# Seventy-two residues against a DUF4279 domain

A glutamate on one strand of the target, a DUF4279 domain-containing protein from Gammaproteobacteria, meets three residues of the starting minibinder: two arginines and a leucine. Around it lie the other strand residues, loops and helix that make up the site.

Target sequence: MEISGLYIYIDGSDLEGVSEPVESAIRDWLKSKDVPAKIVNVLHERTPDLSSEDYAQWDLGLNLEMGQIGCLSELLVYIHKLAVKHERDFVIGYYSEATGISEDISFFGAESGEPKTQEIAEFIGIENC

Starting binder: SEAEEAMASLQKKYSPEMIERIYALLRSMGLTVDSTLEEKRVAVKAVREKLGARRFTLLDLVFVLEVMKAEQ

Co-folded model of the target and the binder:
Amino acid sequence: MEISGLYIYIDGSDLEGVSEPVESAIRDWLKSKDVPAKIVNVLHERTPDLSSEDYAQWDLGLNLEMGQIGCLSELLVYIHKLAVKHERDFVIGYYSEATGISEDISFFGAESGEPKTQEIAEFIGIENC
Amino acid sequence: SEAEEAMASLQKKYSPEMIERIYALLRSMGLTVDSTLEEKRVAVKAVREKLGARRFTLLDLVFVLEVMKAEQ
Repeated sequence: MEISGLYIYIDGSDLEGVSEPVESAIRDWLKSKDVPAKIVNVLHERTPDLSSEDYAQWDLGLNLEMGQIGCLSELLVYIHKLAVKHERDFVIGYYSEATGISEDISFFGAESGEPKTQEIAEFIGIENC
Repeated sequence: SEAEEAMASLQKKYSPEMIERIYALLRSMGLTVDSTLEEKRVAVKAVREKLGARRFTLLDLVFVLEVMKAEQ
């Protein structure tokens, strides 16, 4: 109900070898389709602690506001193709600017398979194209 | 049916034993298909933390709740 938009990020913390080609591919596709998504490529550093199991978190993909979602199916078909090419999964989730809360909706890609686009669209309350 | 499709999707990711553990946890929390988005988000975090299902998502939760609803 209080969903501001969607995020679609590549899964994993070991993205050095794919970050530039993935970002470039997404940027080119968004431009070619005139989709007003915002590209995200941010490597977050963590404060050291005693567990030493903390890994740097890398947000790589796109954010797309609810009112600017055109054809979700076309977007997810493309991202799935990109995922298979790089042998990776992506996660799609929602975010809320009002609360600062976000949560994963579903995985898809090379391991997780095709996006469940109809189920995702129903969850967030939009019609699938 | 929707419940059969939901179960099929869950069985691709989770063993029958894990599905039963998820079911028990959600029942103990009083989670239903009519729960709010925030209640569902909290449940997803609980499944991840208490059962170690790190890749559990909101759509996985929806599928479990559909199965639970059909068993009533």

However plausible they look, all structures and binding effects here are computed rather than measured. Every mutation is in the binder, and each mutant is built on and compared with the best design so far.

## Helix 3 and the start of helix 4

Problem: Does R48D+L59K weaken or strengthen association with the target?

Solution: It is predicted to weaken it greatly. Binder R48, in helix 3, forms a salt bridge with target E103, while binder L59, in helix 4, rests against target I105, S106 and E119. The mutant cannot be placed reliably. Charge repulsion at E103 and a lysine in a leucine's seat could each be responsible.

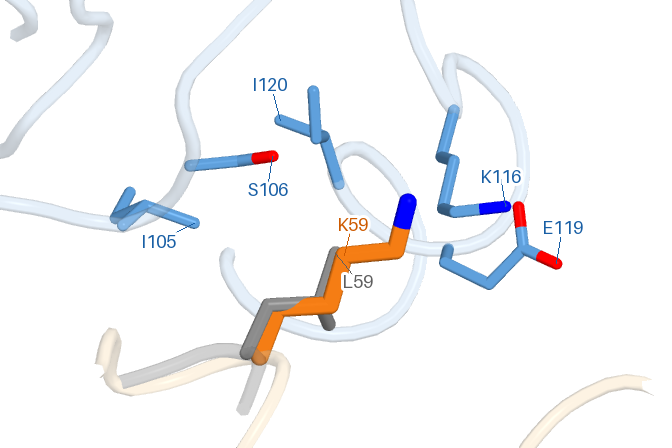
L59K, overlaid on the earlier pose near target I105, S106 and E119, with the old side chain gray, the new one orange and target residues blue. Dashes in these pictures mark polar contacts in a single prediction; the description keeps to bonds found in a majority of the models.

Problem: Would E38I make the binder better?

Solution: Probably not; predicted binding is much worse. Binder E38, in helix 3, only grazes target I101, yet isoleucine leaves no dependable model of the complex. So faint a contact does not explain the loss.

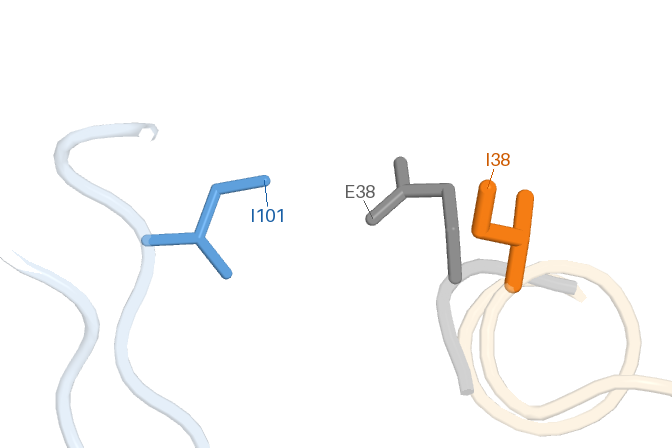
E38I beside target I101.

Problem: Where does R41K stand relative to the best design so far?

Solution: Far behind in predicted binding. Binder R41, in helix 3, lies against target I101 and E103, and with lysine the binder's placement becomes uncertain. Positive charge alone apparently does not satisfy this position.

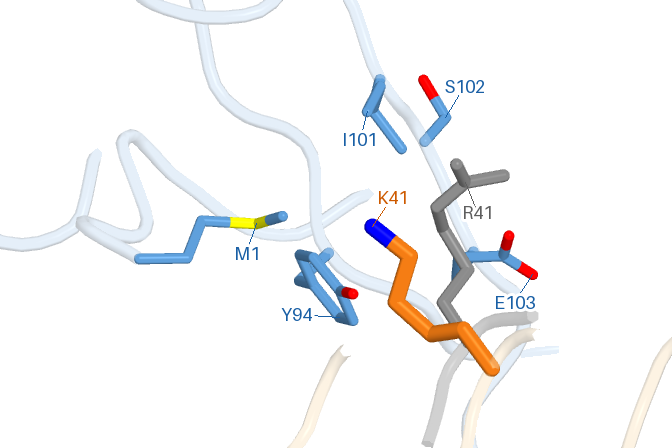
R41K near target Y94, I101 and E103.

Problem: What is the call on L58N: keep, cut or indifferent?

Solution: Cut; computed binding worsens sharply. Binder L58, in helix 4, nestles among target Y94, E103, I105 and F123, and shares a backbone hydrogen bond with target D104. The mutant has no trustworthy pose, probably because a polar amide suits this largely hydrophobic patch poorly.

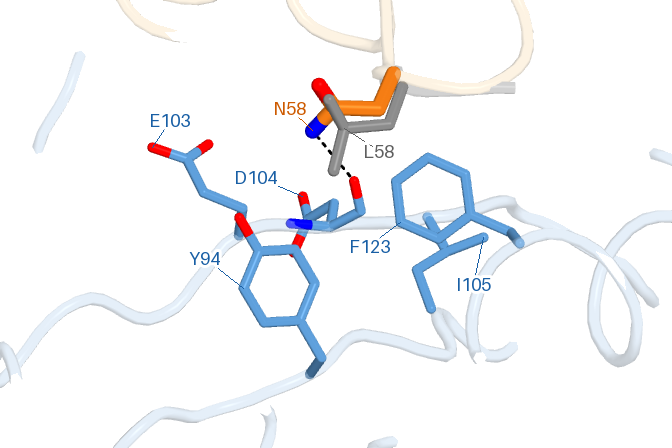
L58N among target Y94, I105 and F123.

## The loop before helix 4 and its neighbours

Problem: Would you expect R41F+R55H to destabilise the complex?

Solution: Yes, severely, according to the prediction, and its geometry becomes unclear. Binder R55, in the loop, forms salt bridges with target D11 and D89, touches F107 and hydrogen-bonds to S112. A shorter, mostly neutral histidine is unlikely to do all that, though the bulky ring at binder position 41 may share the blame.

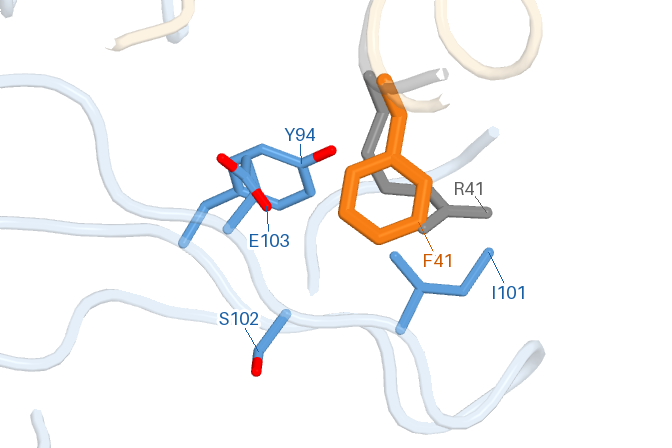
R41F near target Y94, I101 and E103.

Problem: With L58Y swapped in, does the binder hold the target any differently?

Solution: Yes, it is predicted to lose much of its hold, and no credible arrangement emerges. Tyrosine may be too large for leucine's place between target Y94, I105 and F123. Taken with L58N, this suggests that both size and nonpolar character matter.

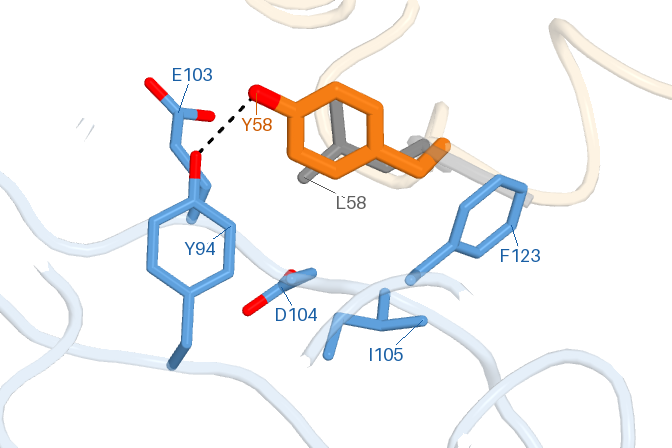
L58Y among target Y94, I105 and F123.

Problem: Does T57N weaken or strengthen the association?

Solution: It greatly weakens the modelled association. Binder T57, in the loop, runs along target D104 through F107 and hydrogen-bonds to the backbone of I105. Asparagine gives no reliable pose; although polar, it may lack the geometry for that bond.

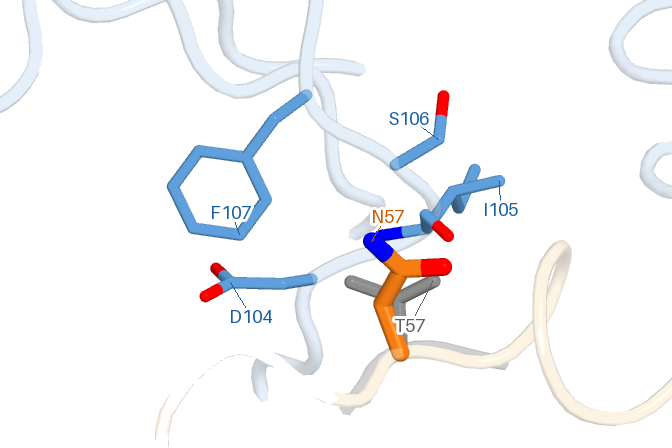
T57N along target D104, I105, S106 and F107.

Problem: Would T57S+L59I improve the binder?

Solution: Probably not; the prediction is far worse, with the docking unresolved. Binder T57 and L59 both hydrogen-bond to the backbone of target I105. Serine drops a methyl group and isoleucine moves a branch nearer the main chain, so either might disturb this close fit.

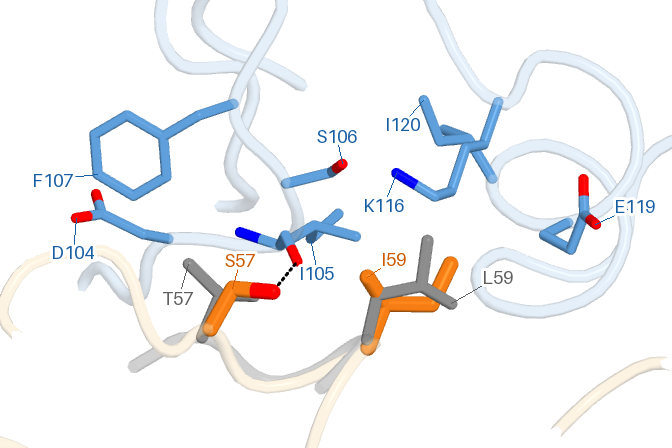
T57S+L59I near target I105, S106, F107 and E119.

Problem: Where does R41K+L59V stand against the best design so far?

Solution: Far behind, as computed, and without a convincing pose. Valine might fall short of target I105, S106 and E119, which binder L59 reaches. However, R41K does badly alone, so the valine cannot be judged separately.

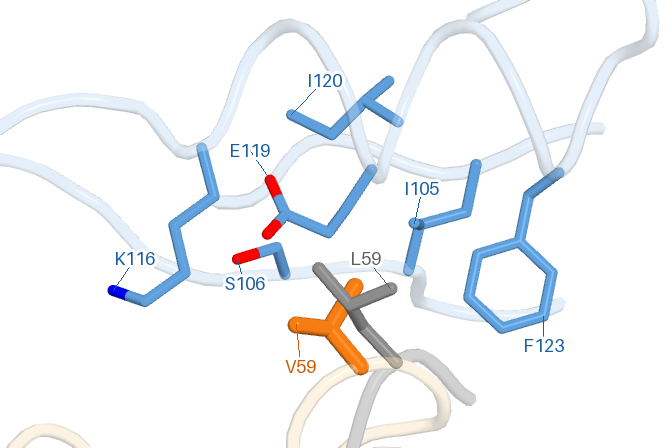
L59V near target I105, S106 and E119.

Problem: Is R41M one to keep, cut or shrug at?

Solution: Cut; predicted binding worsens. Methionine retains arginine's contacts with target I101 and E103 and adds target M1 and Y94, while binder E38 also reaches M1. These gains do not explain the decline, and they show that touching more residues need not help.

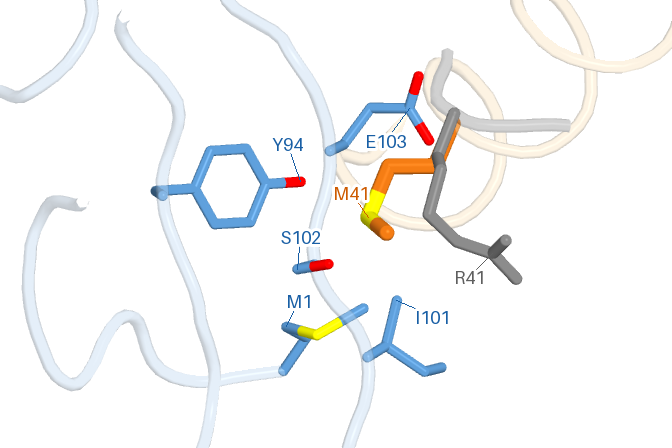
R41M near target M1, Y94, I101 and E103.

Problem: Should F63R be expected to destabilise the complex?

Solution: Yes, a large destabilisation is predicted. Binder F63, in helix 4, leans on target K116 and E119, and the mutant finds no well-defined placement. The ring probably covers the carbon stretches of those side chains, whereas arginine brings like charge near K116.

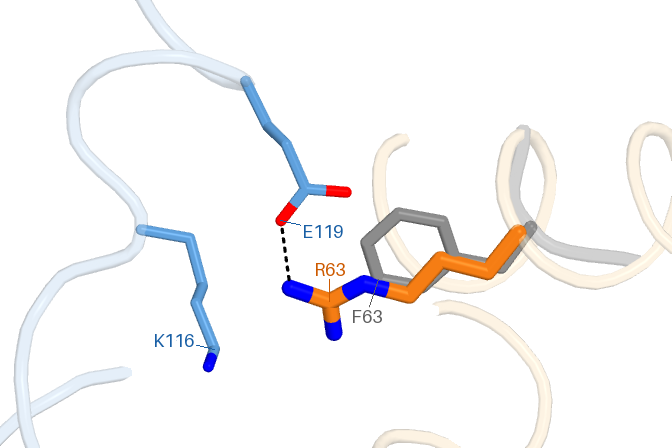
F63R beside target K116 and E119.

Problem: Does R55V change the binder's hold on the target?

Solution: Yes, the modelled hold is far weaker and the pose is in doubt. A small, uncharged valine cannot replace arginine's salt bridges to target D11 and D89, which likely help to anchor the loop.

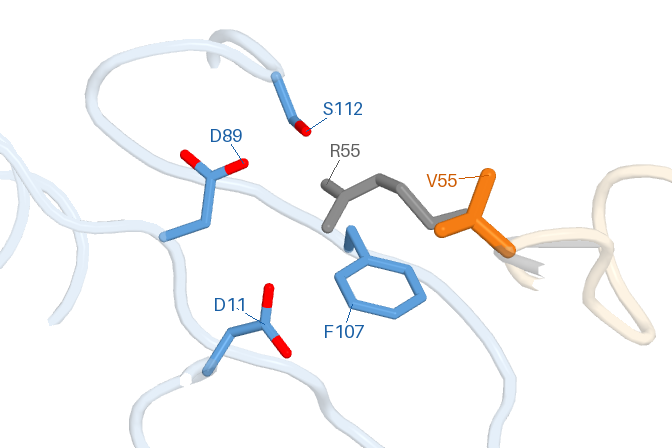
R55V near target D11, D89, F107 and S112.

## Helix 1 and the rim

Problem: Does K12E weaken or strengthen binding?

Solution: It strengthens predicted binding greatly and is carried forward. Binder K12, in helix 1, has no lasting target contact, while glutamate just brushes target K116. Trading repulsion for attraction is a plausible reason, although no salt bridge appears.

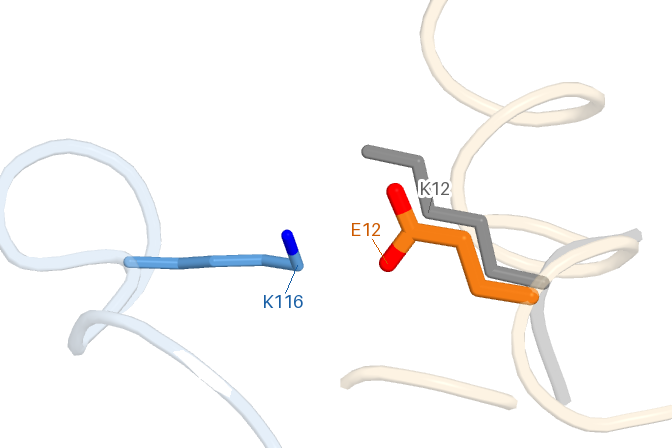
K12E beside target K116.

Problem: Would E12R+E38K make a better binder?

Solution: Probably not; it is predicted to be much worse. Binder E12 and E38 lightly touch target K116 and I101 respectively, and the mutant cannot be positioned with confidence. Restoring positive charge near K116 may hurt, but position 38 has also proved sensitive.

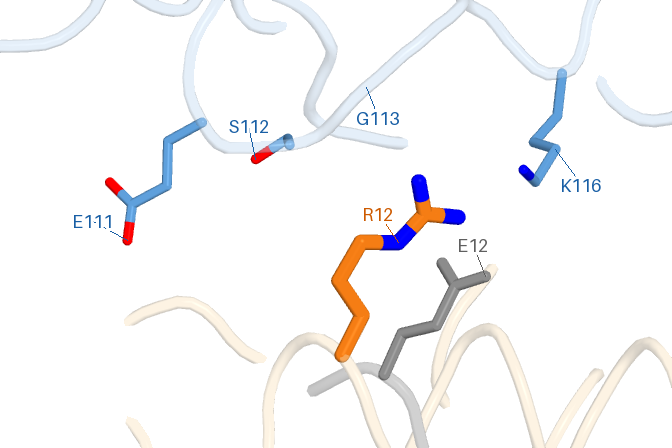
E12R near target E111, S112 and K116.

## The faces of helices 3 and 4

Problem: Where does R41V stand relative to the best design so far?

Solution: Far ahead in predicted binding, so it joins K12E. Arginine contacts target I101 and E103, whereas valine sits against Y94 and E103. Binder L37 also picks up target I3, a contact seen in the starting design. A compact, branched side chain may fit better than long ones, although lysine and methionine were tested without K12E.

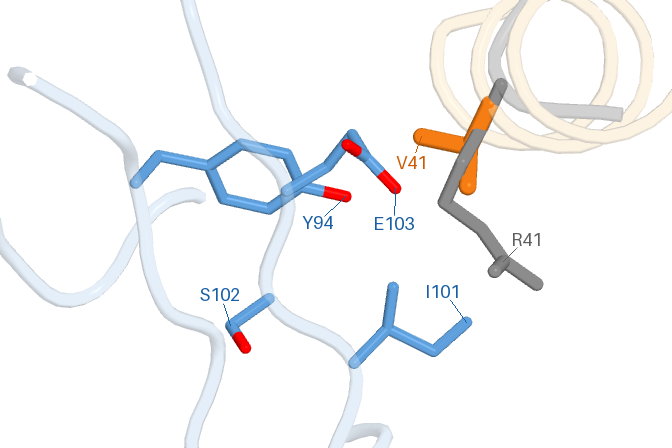
R41V near target Y94, I101 and E103.

Problem: What is the call on E38I+V62W: keep, cut or indifferent?

Solution: Cut; computed binding is far worse, and the binder adopts a different pose. Binder position 38 loses its contact with target M1. Position 62, in helix 4, leaves target F123, and its tryptophan instead touches and hydrogen-bonds to target Y55. The large ring may not fit the original site, but E38I also did badly alone.

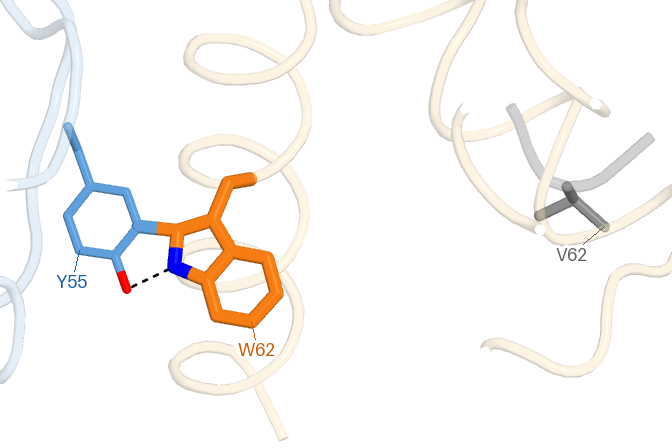
V62W beside target Y55, with the old binder overlaid on the new pose.

Problem: Would you expect K45R+E66K to destabilise the complex?

Solution: No, the complex is predicted to be more stable, and both mutations stay. Binder K45, in helix 3, scarcely reaches target E103; arginine forms a salt bridge with it and hydrogen-bonds to the backbone of target S102. In helix 4, binder E66 has no steady partner, while lysine skims target E122. Binder L58 also gains packing against target D104. Arginine's new bonds look the likelier cause, but neither mutation is tested alone.

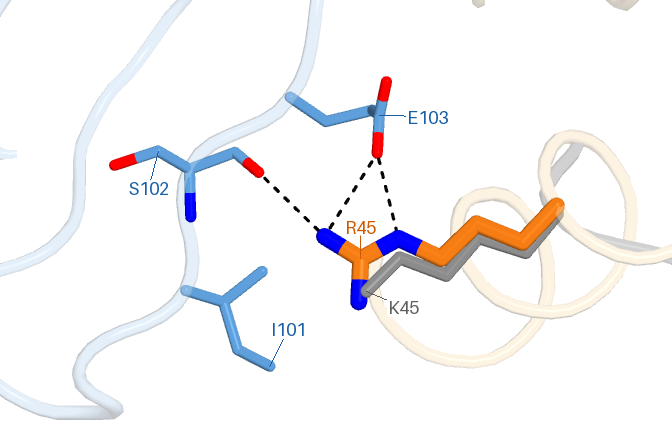
K45R near target I101, S102 and E103.

## The whole interface

The best design overall carries K12E+R41V+K45R+E66K. It is predicted to bind far better than the start, with a confidently modelled interface.

Final binder: SEAEEAMASLQEKYSPEMIERIYALLRSMGLTVDSTLEEKVVAVRAVREKLGARRFTLLDLVFVLKVMKAEQ

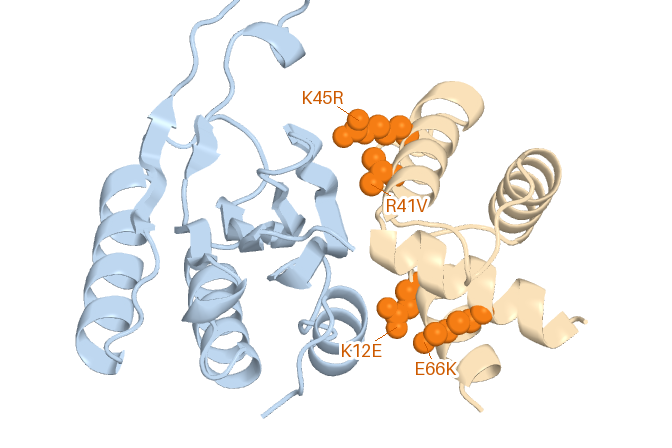
The final complex, with the target pale blue, the binder pale orange and side chains that differ from the start as orange spheres.

The predictions favor a binder that follows the target strand at D104 and I105, using threonine at binder position 57 and leucines at 58 and 59 for hydrogen bonds and close packing. Nonpolar binder residues surround this core: L37 and V62 on target F123, a compact V41 by target Y94, and F63 across target K116 and E119.

They also favor complementary charges, with binder R45 and R48 at target E103, binder R55 at target D11 and D89, and binder E12 near target K116. Binder E38 is best retained, though its contacts do not show why. In the binder, the predictions argue against asparagine at 57, polar or oversized residues at 58, lysine or methionine at 41, loss of the arginine at 55, and positive charge at 12 or 63.